# An antibody Fv against TadE

The target is the bacterial pilus assembly protein TadE.

Target sequence: MNGLVAVAFLGFLGRLHAAGVQVANTSQSAARAASLTASSSDALVAARDAVESSTLMPRCSGTPVTEMDWQPSSTGSWQGGSVTVTVRCTVDNQSLSGVWTPGSRTISASDTQPIDRYKR

Starting Fv, numbered sequentially along each chain: VH: QVQLVESGPALVKPTQTLTLTCSFSGFSLSDRGVGVSWIRQPPGKALEWLALIYWNDDETYSSSLKTRLTISKDTSKSQVVLTMTNMDPVDTATYYCARDLDFGYFFLIAFDLWGRGTLVTVSS VL: QPVLTQPPSASGTPGQRVTISCSGSSSKTKFSLVSWYQQVPGTAPKLLIYGNDGRPSGVPDRFSGSKSATSASLAISGLQSEDEADYYCAAAVSSDNIEGVFGGGTKLTVL

All structures and binding outcomes here are predicted, not measured.

## The light-chain loops and CDR-H2

Introducing light-chain S32K and G54D is predicted to lower binding sharply from the baseline, the best design so far. Light-chain S32 hydrogen-bonds to the backbone of target M68 and rests against D69, while light-chain G54 only grazes target S41. The mutant has no reliably modelled pose. A long lysine may be unable to replace serine's short-range bond, though either swap could be responsible.

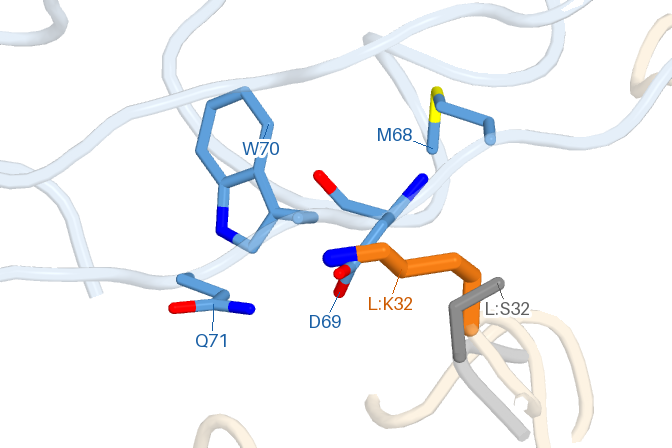
Light-chain S32K is overlaid on the baseline pose near target M68 and D69, with the old side chain gray, the new one orange and target residues blue. Each close-up shows one of several predicted models, with close polar atoms joined by dashes; a bond that most other predictions lack is treated as absent in the text.

After heavy-chain N56D, D58G and L101G, the binder is expected to show a large loss in affinity. In the baseline, heavy-chain N56 hydrogen-bonds to target T63, D58 brushes the same threonine, and L101 makes no lasting contact. The mutant cannot be placed with confidence. Aspartate lacks asparagine's hydrogen-bond donor, and two new glycines may loosen the loops.

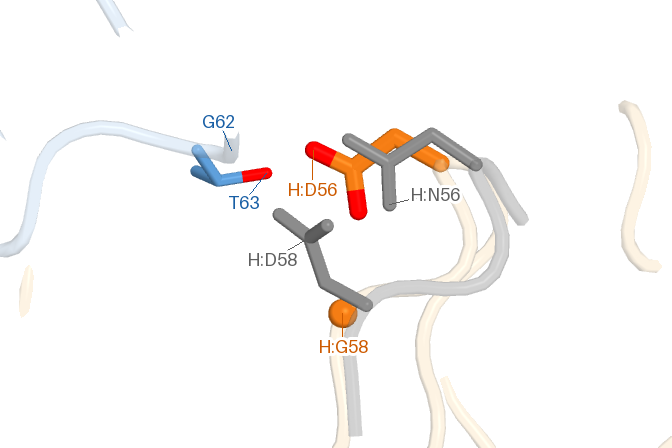
Heavy-chain N56D and D58G are overlaid on the baseline pose beside target G62 and T63.

## CDR-H3 and CDR-L1 along the helix and strand

For the mutant with heavy-chain F106L and light-chain S32A and D53E, we'd expect binding to be far weaker than the baseline's. Heavy-chain F106 lies between the target's helix (L44, A47, R48) and its T66–M68 stretch, and light-chain D53 hydrogen-bonds to target S40 and S41. No dependable pose emerges. Leucine offers less surface, alanine lacks serine's hydroxyl, and glutamate may overreach the two target serines, but these effects cannot be separated.

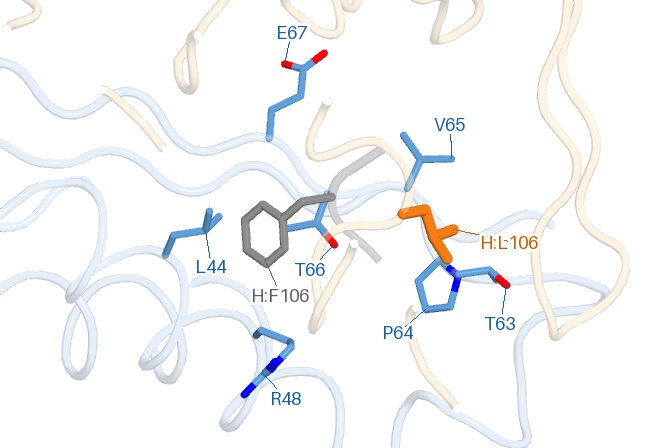
Heavy-chain F106L is overlaid on the baseline pose among target L44, R48 and T66.

If heavy-chain F103H and G104E are tested with light-chain S32K, the mutant should come out behind the baseline. Heavy-chain F103 covers target L44, V45 and R48, and G104 lightly touches target R48 and T63. The new contacts are uncertain. Histidine is plausibly too polar for this patch, and lysine again replaces the serine that bonds to target M68.

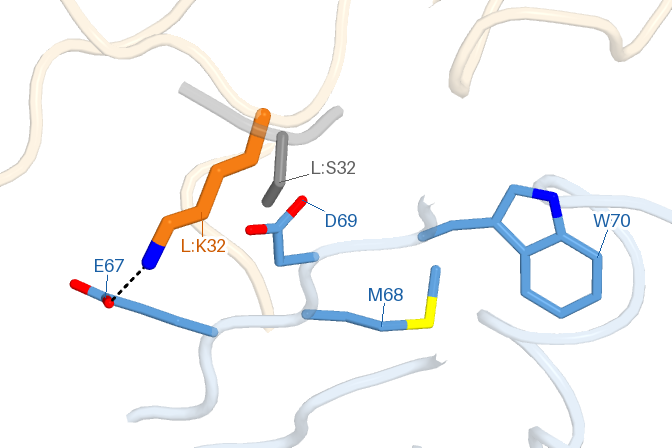
Light-chain S32K is shown with target E67, M68, D69 and W70.

Introducing heavy-chain D102G and light-chain S32T is predicted to raise binding. Threonine keeps the bond to the target's M68 backbone and the contact with D69, while adding a methyl group. Heavy-chain D102 has no steady partner, whereas the glycine just reaches target R48. Heavy-chain Y105 gains a hydrogen bond to target E52 and loses one of its two to T66, and light-chain Y50 settles against target S41. Glycine may let the loop adjust, although neither swap is tested alone. Both enter the baseline.

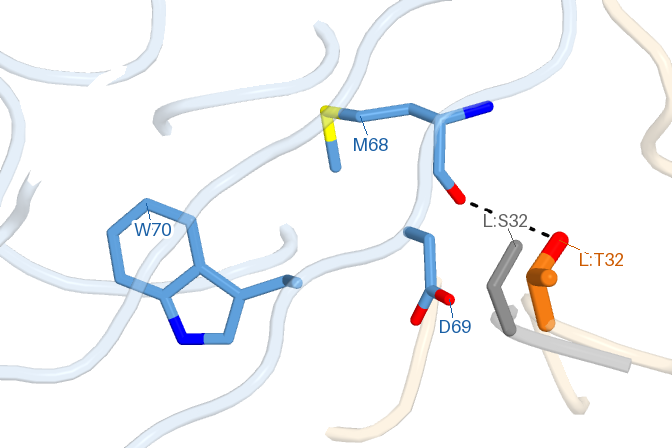
Light-chain S32T is shown beside target M68, D69 and W70.

## The CDR-H3 aromatics and the CDR-L2 edge

After heavy-chain F103Y and light-chain G54S and S94I, the binder shows a steep loss in predicted affinity. Light-chain G54 and S94 only skim target S41 and E67, respectively, while heavy-chain F103 lies on the helix. The mutant's pose is unresolved. A hydroxyl may be unwelcome near target L44 and V45, or the larger light-chain residues may disturb their loops.

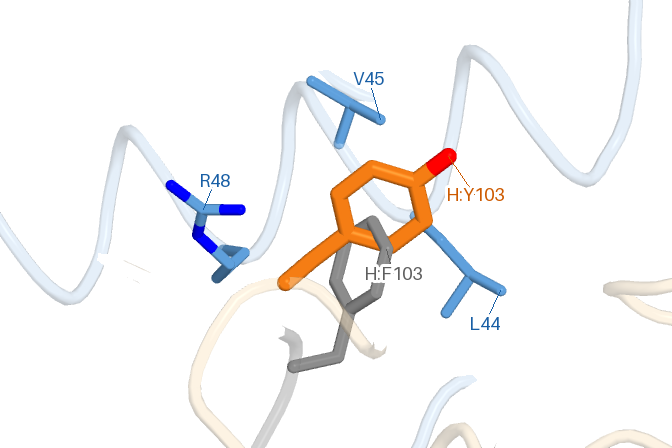
Heavy-chain F103Y is shown with target L44, V45 and R48.

For the mutant with heavy-chain Y105L and light-chain T32V and L33D, we'd expect much weaker binding. Heavy-chain Y105 contacts target R48, E52 and T63, hydrogen-bonding to E52, and light-chain L33 leans on target L44. With no trustworthy pose, the explanation rests on chemistry: the swaps remove an aromatic ring and two hydroxyls, and put a charge beside a target leucine.

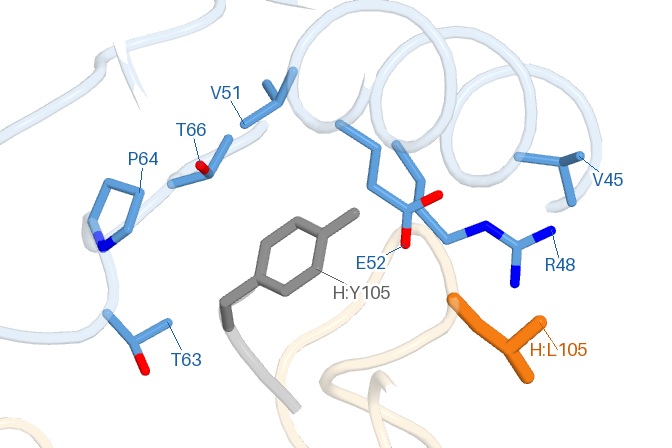
Heavy-chain Y105L is overlaid on the baseline pose near target R48, E52 and T63.

If heavy-chain R32N and F106Y are tested with light-chain N52F, the mutant should fall far behind the baseline. Heavy-chain R32 is marginal, near target E52 and M57, but heavy-chain F106 is closely surrounded and light-chain N52 hydrogen-bonds to target S40. The mutant finds no convincing placement. Tyrosine may bury an unpartnered hydroxyl, and phenylalanine cannot reproduce asparagine's polar contact.

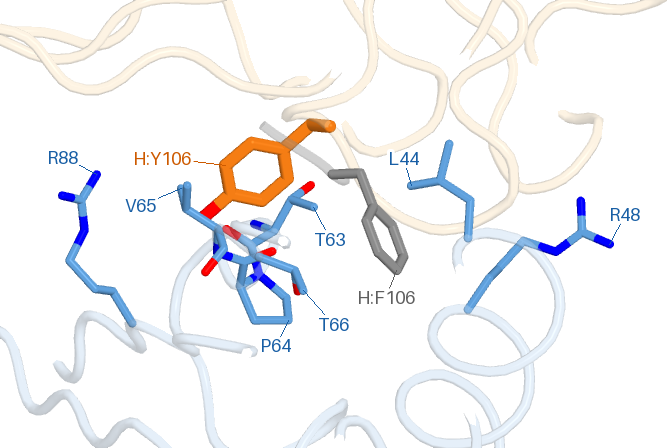
Heavy-chain F106Y is overlaid on the baseline pose among target L44, R48 and T66.

Introducing heavy-chain L108F with light-chain L33V and N52I is predicted to lower binding greatly. Both original leucines touch target L44, so one swap adds bulk there while another shortens the reach. Isoleucine also removes the amide facing target S40. Any of these could matter, as the mutant's geometry remains undetermined.

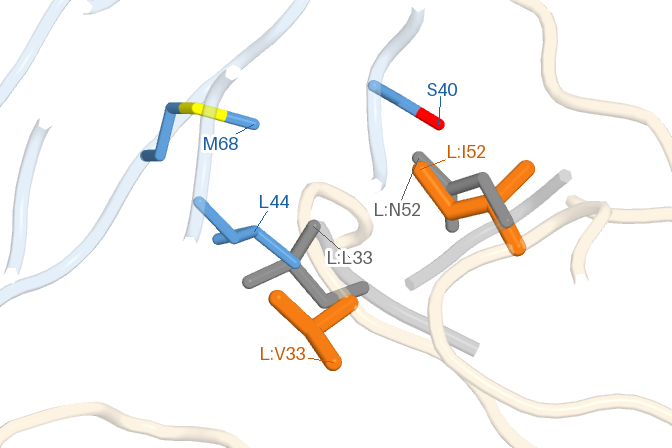
Light-chain L33V and N52I are shown with target S40, L44 and M68.

After heavy-chain F103K and light-chain G51K, the binder is expected to lose much of its affinity. Light-chain G51 bonds through its backbone to target S40, a close approach that may leave no room for lysine. The heavy-chain swap replaces a ring with a positive charge near target R48. Crowding and repulsion are both plausible, but there is no reliable pose to confirm either.

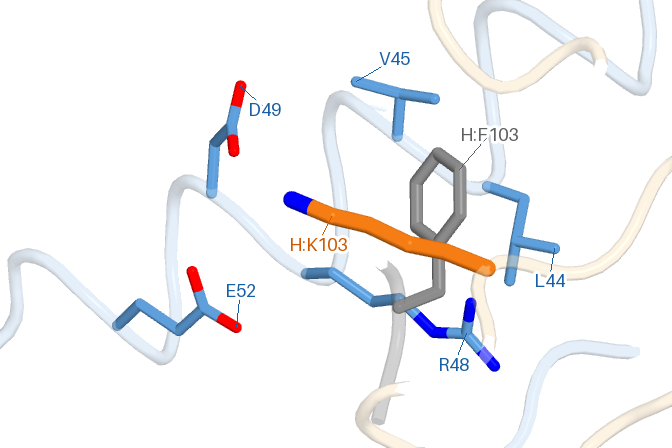
Heavy-chain F103K is shown near target L44, V45 and R48.

## CDR-H3 around target L44 and T66

For the mutant with heavy-chain F107L and L108V and light-chain S95T, we'd expect stronger binding than the baseline's. Heavy-chain L107 preserves the ring's contacts with target V65 and E67 and the backbone pairing with T66, while heavy-chain V108 still meets target L44. The light-chain swap gives up a faint contact with target R88.

Nearby, heavy-chain G102 gains a backbone hydrogen bond to target R48 and heavy-chain F106 reaches target V51, although heavy-chain Y105 loses its R48 contact and E52 bond. Smaller hydrophobic side chains may let the loop seat better. All three swaps are carried forward.

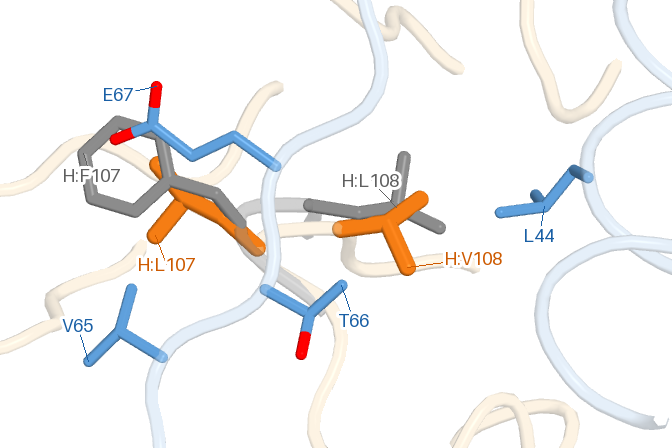
Heavy-chain F107L and L108V are shown with target L44, V65, T66 and E67.

If heavy-chain Y105L is tested with light-chain T32N and N52Q, the mutant should trail the new baseline by a wide margin. Heavy-chain Y105 now lies against target M57, T63 and P64, and light-chain T32 and N52 still bond to target M68 and S40. No firm pose is found. Leucine may cover too little surface, and the light-chain replacements, though polar, may be too long to keep those bonds.

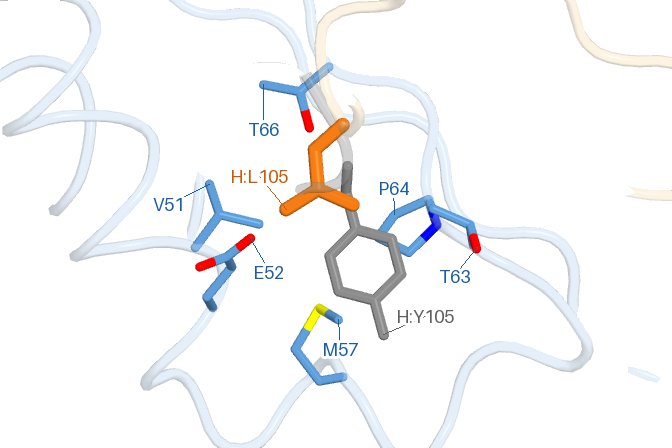
Heavy-chain Y105L is shown among target M57, T63, P64 and T66.

Introducing heavy-chain G104A, F106L and A110Y is predicted to lower binding. The leucine keeps target L44, R48 and T66 but loses A47 and V51. At previously unengaged positions, the new alanine grazes target T63 and P64, and the tyrosine grazes target L44. Heavy-chain G102 loses its bond to target R48, heavy-chain F103 leaves target V45, and light-chain L33 leaves target L44, suggesting that added bulk shifts the loops.

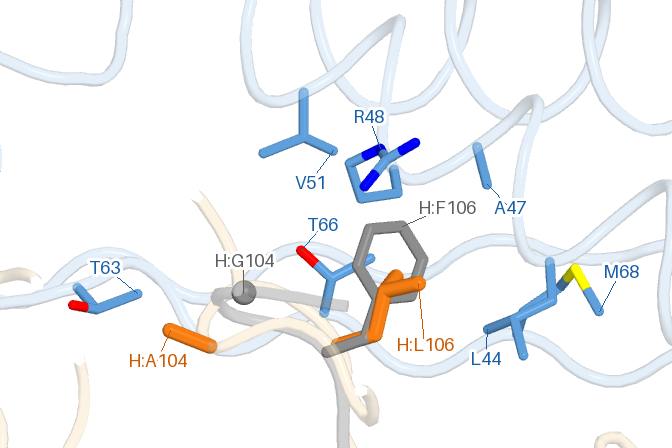
Heavy-chain F106L and G104A are shown with target L44, A47, R48, V51 and T63.

After heavy-chain G104A and F106L with light-chain F31I, the binder shows rough parity with the baseline in predicted affinity. Leucine again misses target A47 and V51, alanine brushes target R48, and light-chain position 31 has no steady contact before or after. Light-chain L33 again leaves target L44, but the heavy-chain G102 bond survives. This points to heavy-chain A110Y as the previous mutant's liability, unless F31I compensates indirectly. The baseline stays unchanged.

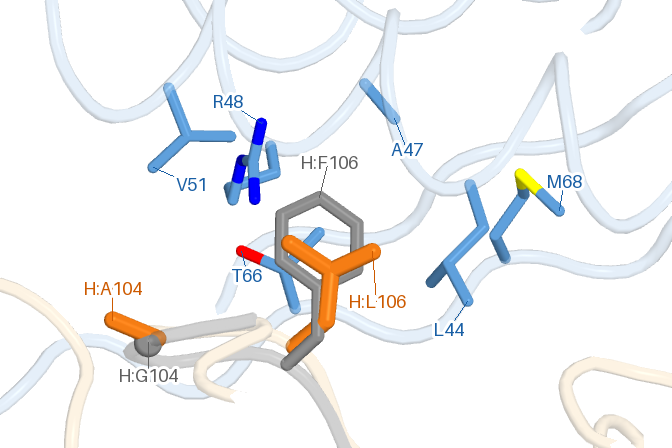
Heavy-chain F106L and G104A are shown near target L44, R48, T66 and M68.

For the mutant with heavy-chain R32K, D58G and F106L, we'd expect binding to be stronger than the baseline's. Lysine keeps a positive charge against target E52, and this time leucine retains target L44, A47, R48, V51 and T66. Glycine gives up the hydrogen bonds that D58 now makes to target T63, only skimming G62 and T63.

Heavy-chain Y54 gains contact with target P64, and heavy-chain Y105 adds packing against target V51 and a backbone bond with V65. Heavy-chain F103 loses target V45, and light-chain L33 loses target L44. Removing the aspartate may let the target loop settle differently, but no single swap can take the credit. All three are kept.

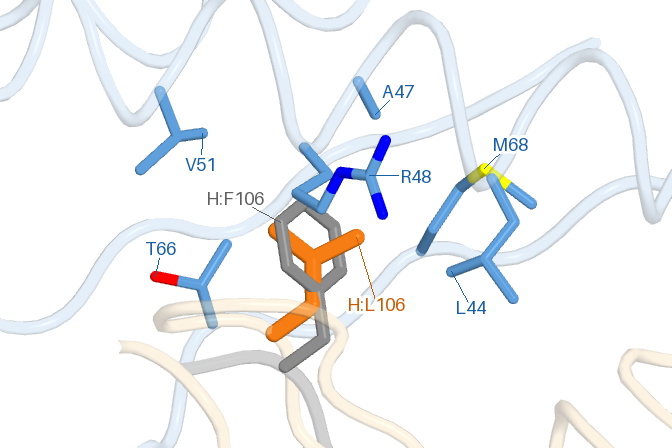
Heavy-chain F106L is shown among target L44, A47, R48, V51 and T66.

## The whole interface

The best design combines heavy-chain R32K, D58G, D102G, F106L, F107L and L108V with light-chain S32T and S95T. It has a confidently modelled interface and is predicted to bind far better than the start.

Final Fv: VH: QVQLVESGPALVKPTQTLTLTCSFSGFSLSDKGVGVSWIRQPPGKALEWLALIYWNDGETYSSSLKTRLTISKDTSKSQVVLTMTNMDPVDTATYYCARDLGFGYLLVIAFDLWGRGTLVTVSS VL: QPVLTQPPSASGTPGQRVTISCSGSSSKTKFTLVSWYQQVPGTAPKLLIYGNDGRPSGVPDRFSGSKSATSASLAISGLQSEDEADYYCAAAVSTDNIEGVFGGGTKLTVL

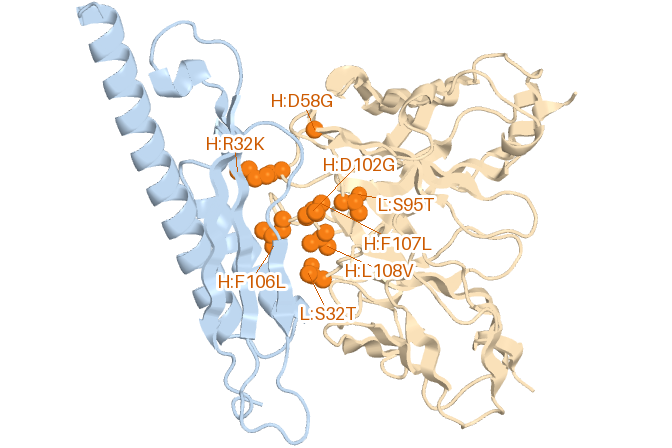
The final complex shows the target in pale blue and the binder in pale orange, with side chains that differ from the start as orange spheres.

The predictions favor a hydrophobic CDR-H3 that covers target L44, A47, R48 and V51 while heavy-chain positions 105 and 107 pair with the backbone of target V65 and T66. They favor keeping heavy-chain F103 and Y105, with glycine at 102 and medium-sized aliphatic residues at 106 to 108. Leucine at 106 appears in both gains and losses, so its value seems to depend on the accompanying swaps.

On the light chain, they favor compact hydrogen-bonding residues: serine or threonine at 32 for the target's M68 backbone, and G51, N52 and D53 for target S40 and S41. They disfavor mutants that lengthen these residues or strip their polar groups, put polar or charged groups against target L44, or add large rings at heavy-chain 108 or 110. Because every mutant combines swaps, each of these preferences remains an inference.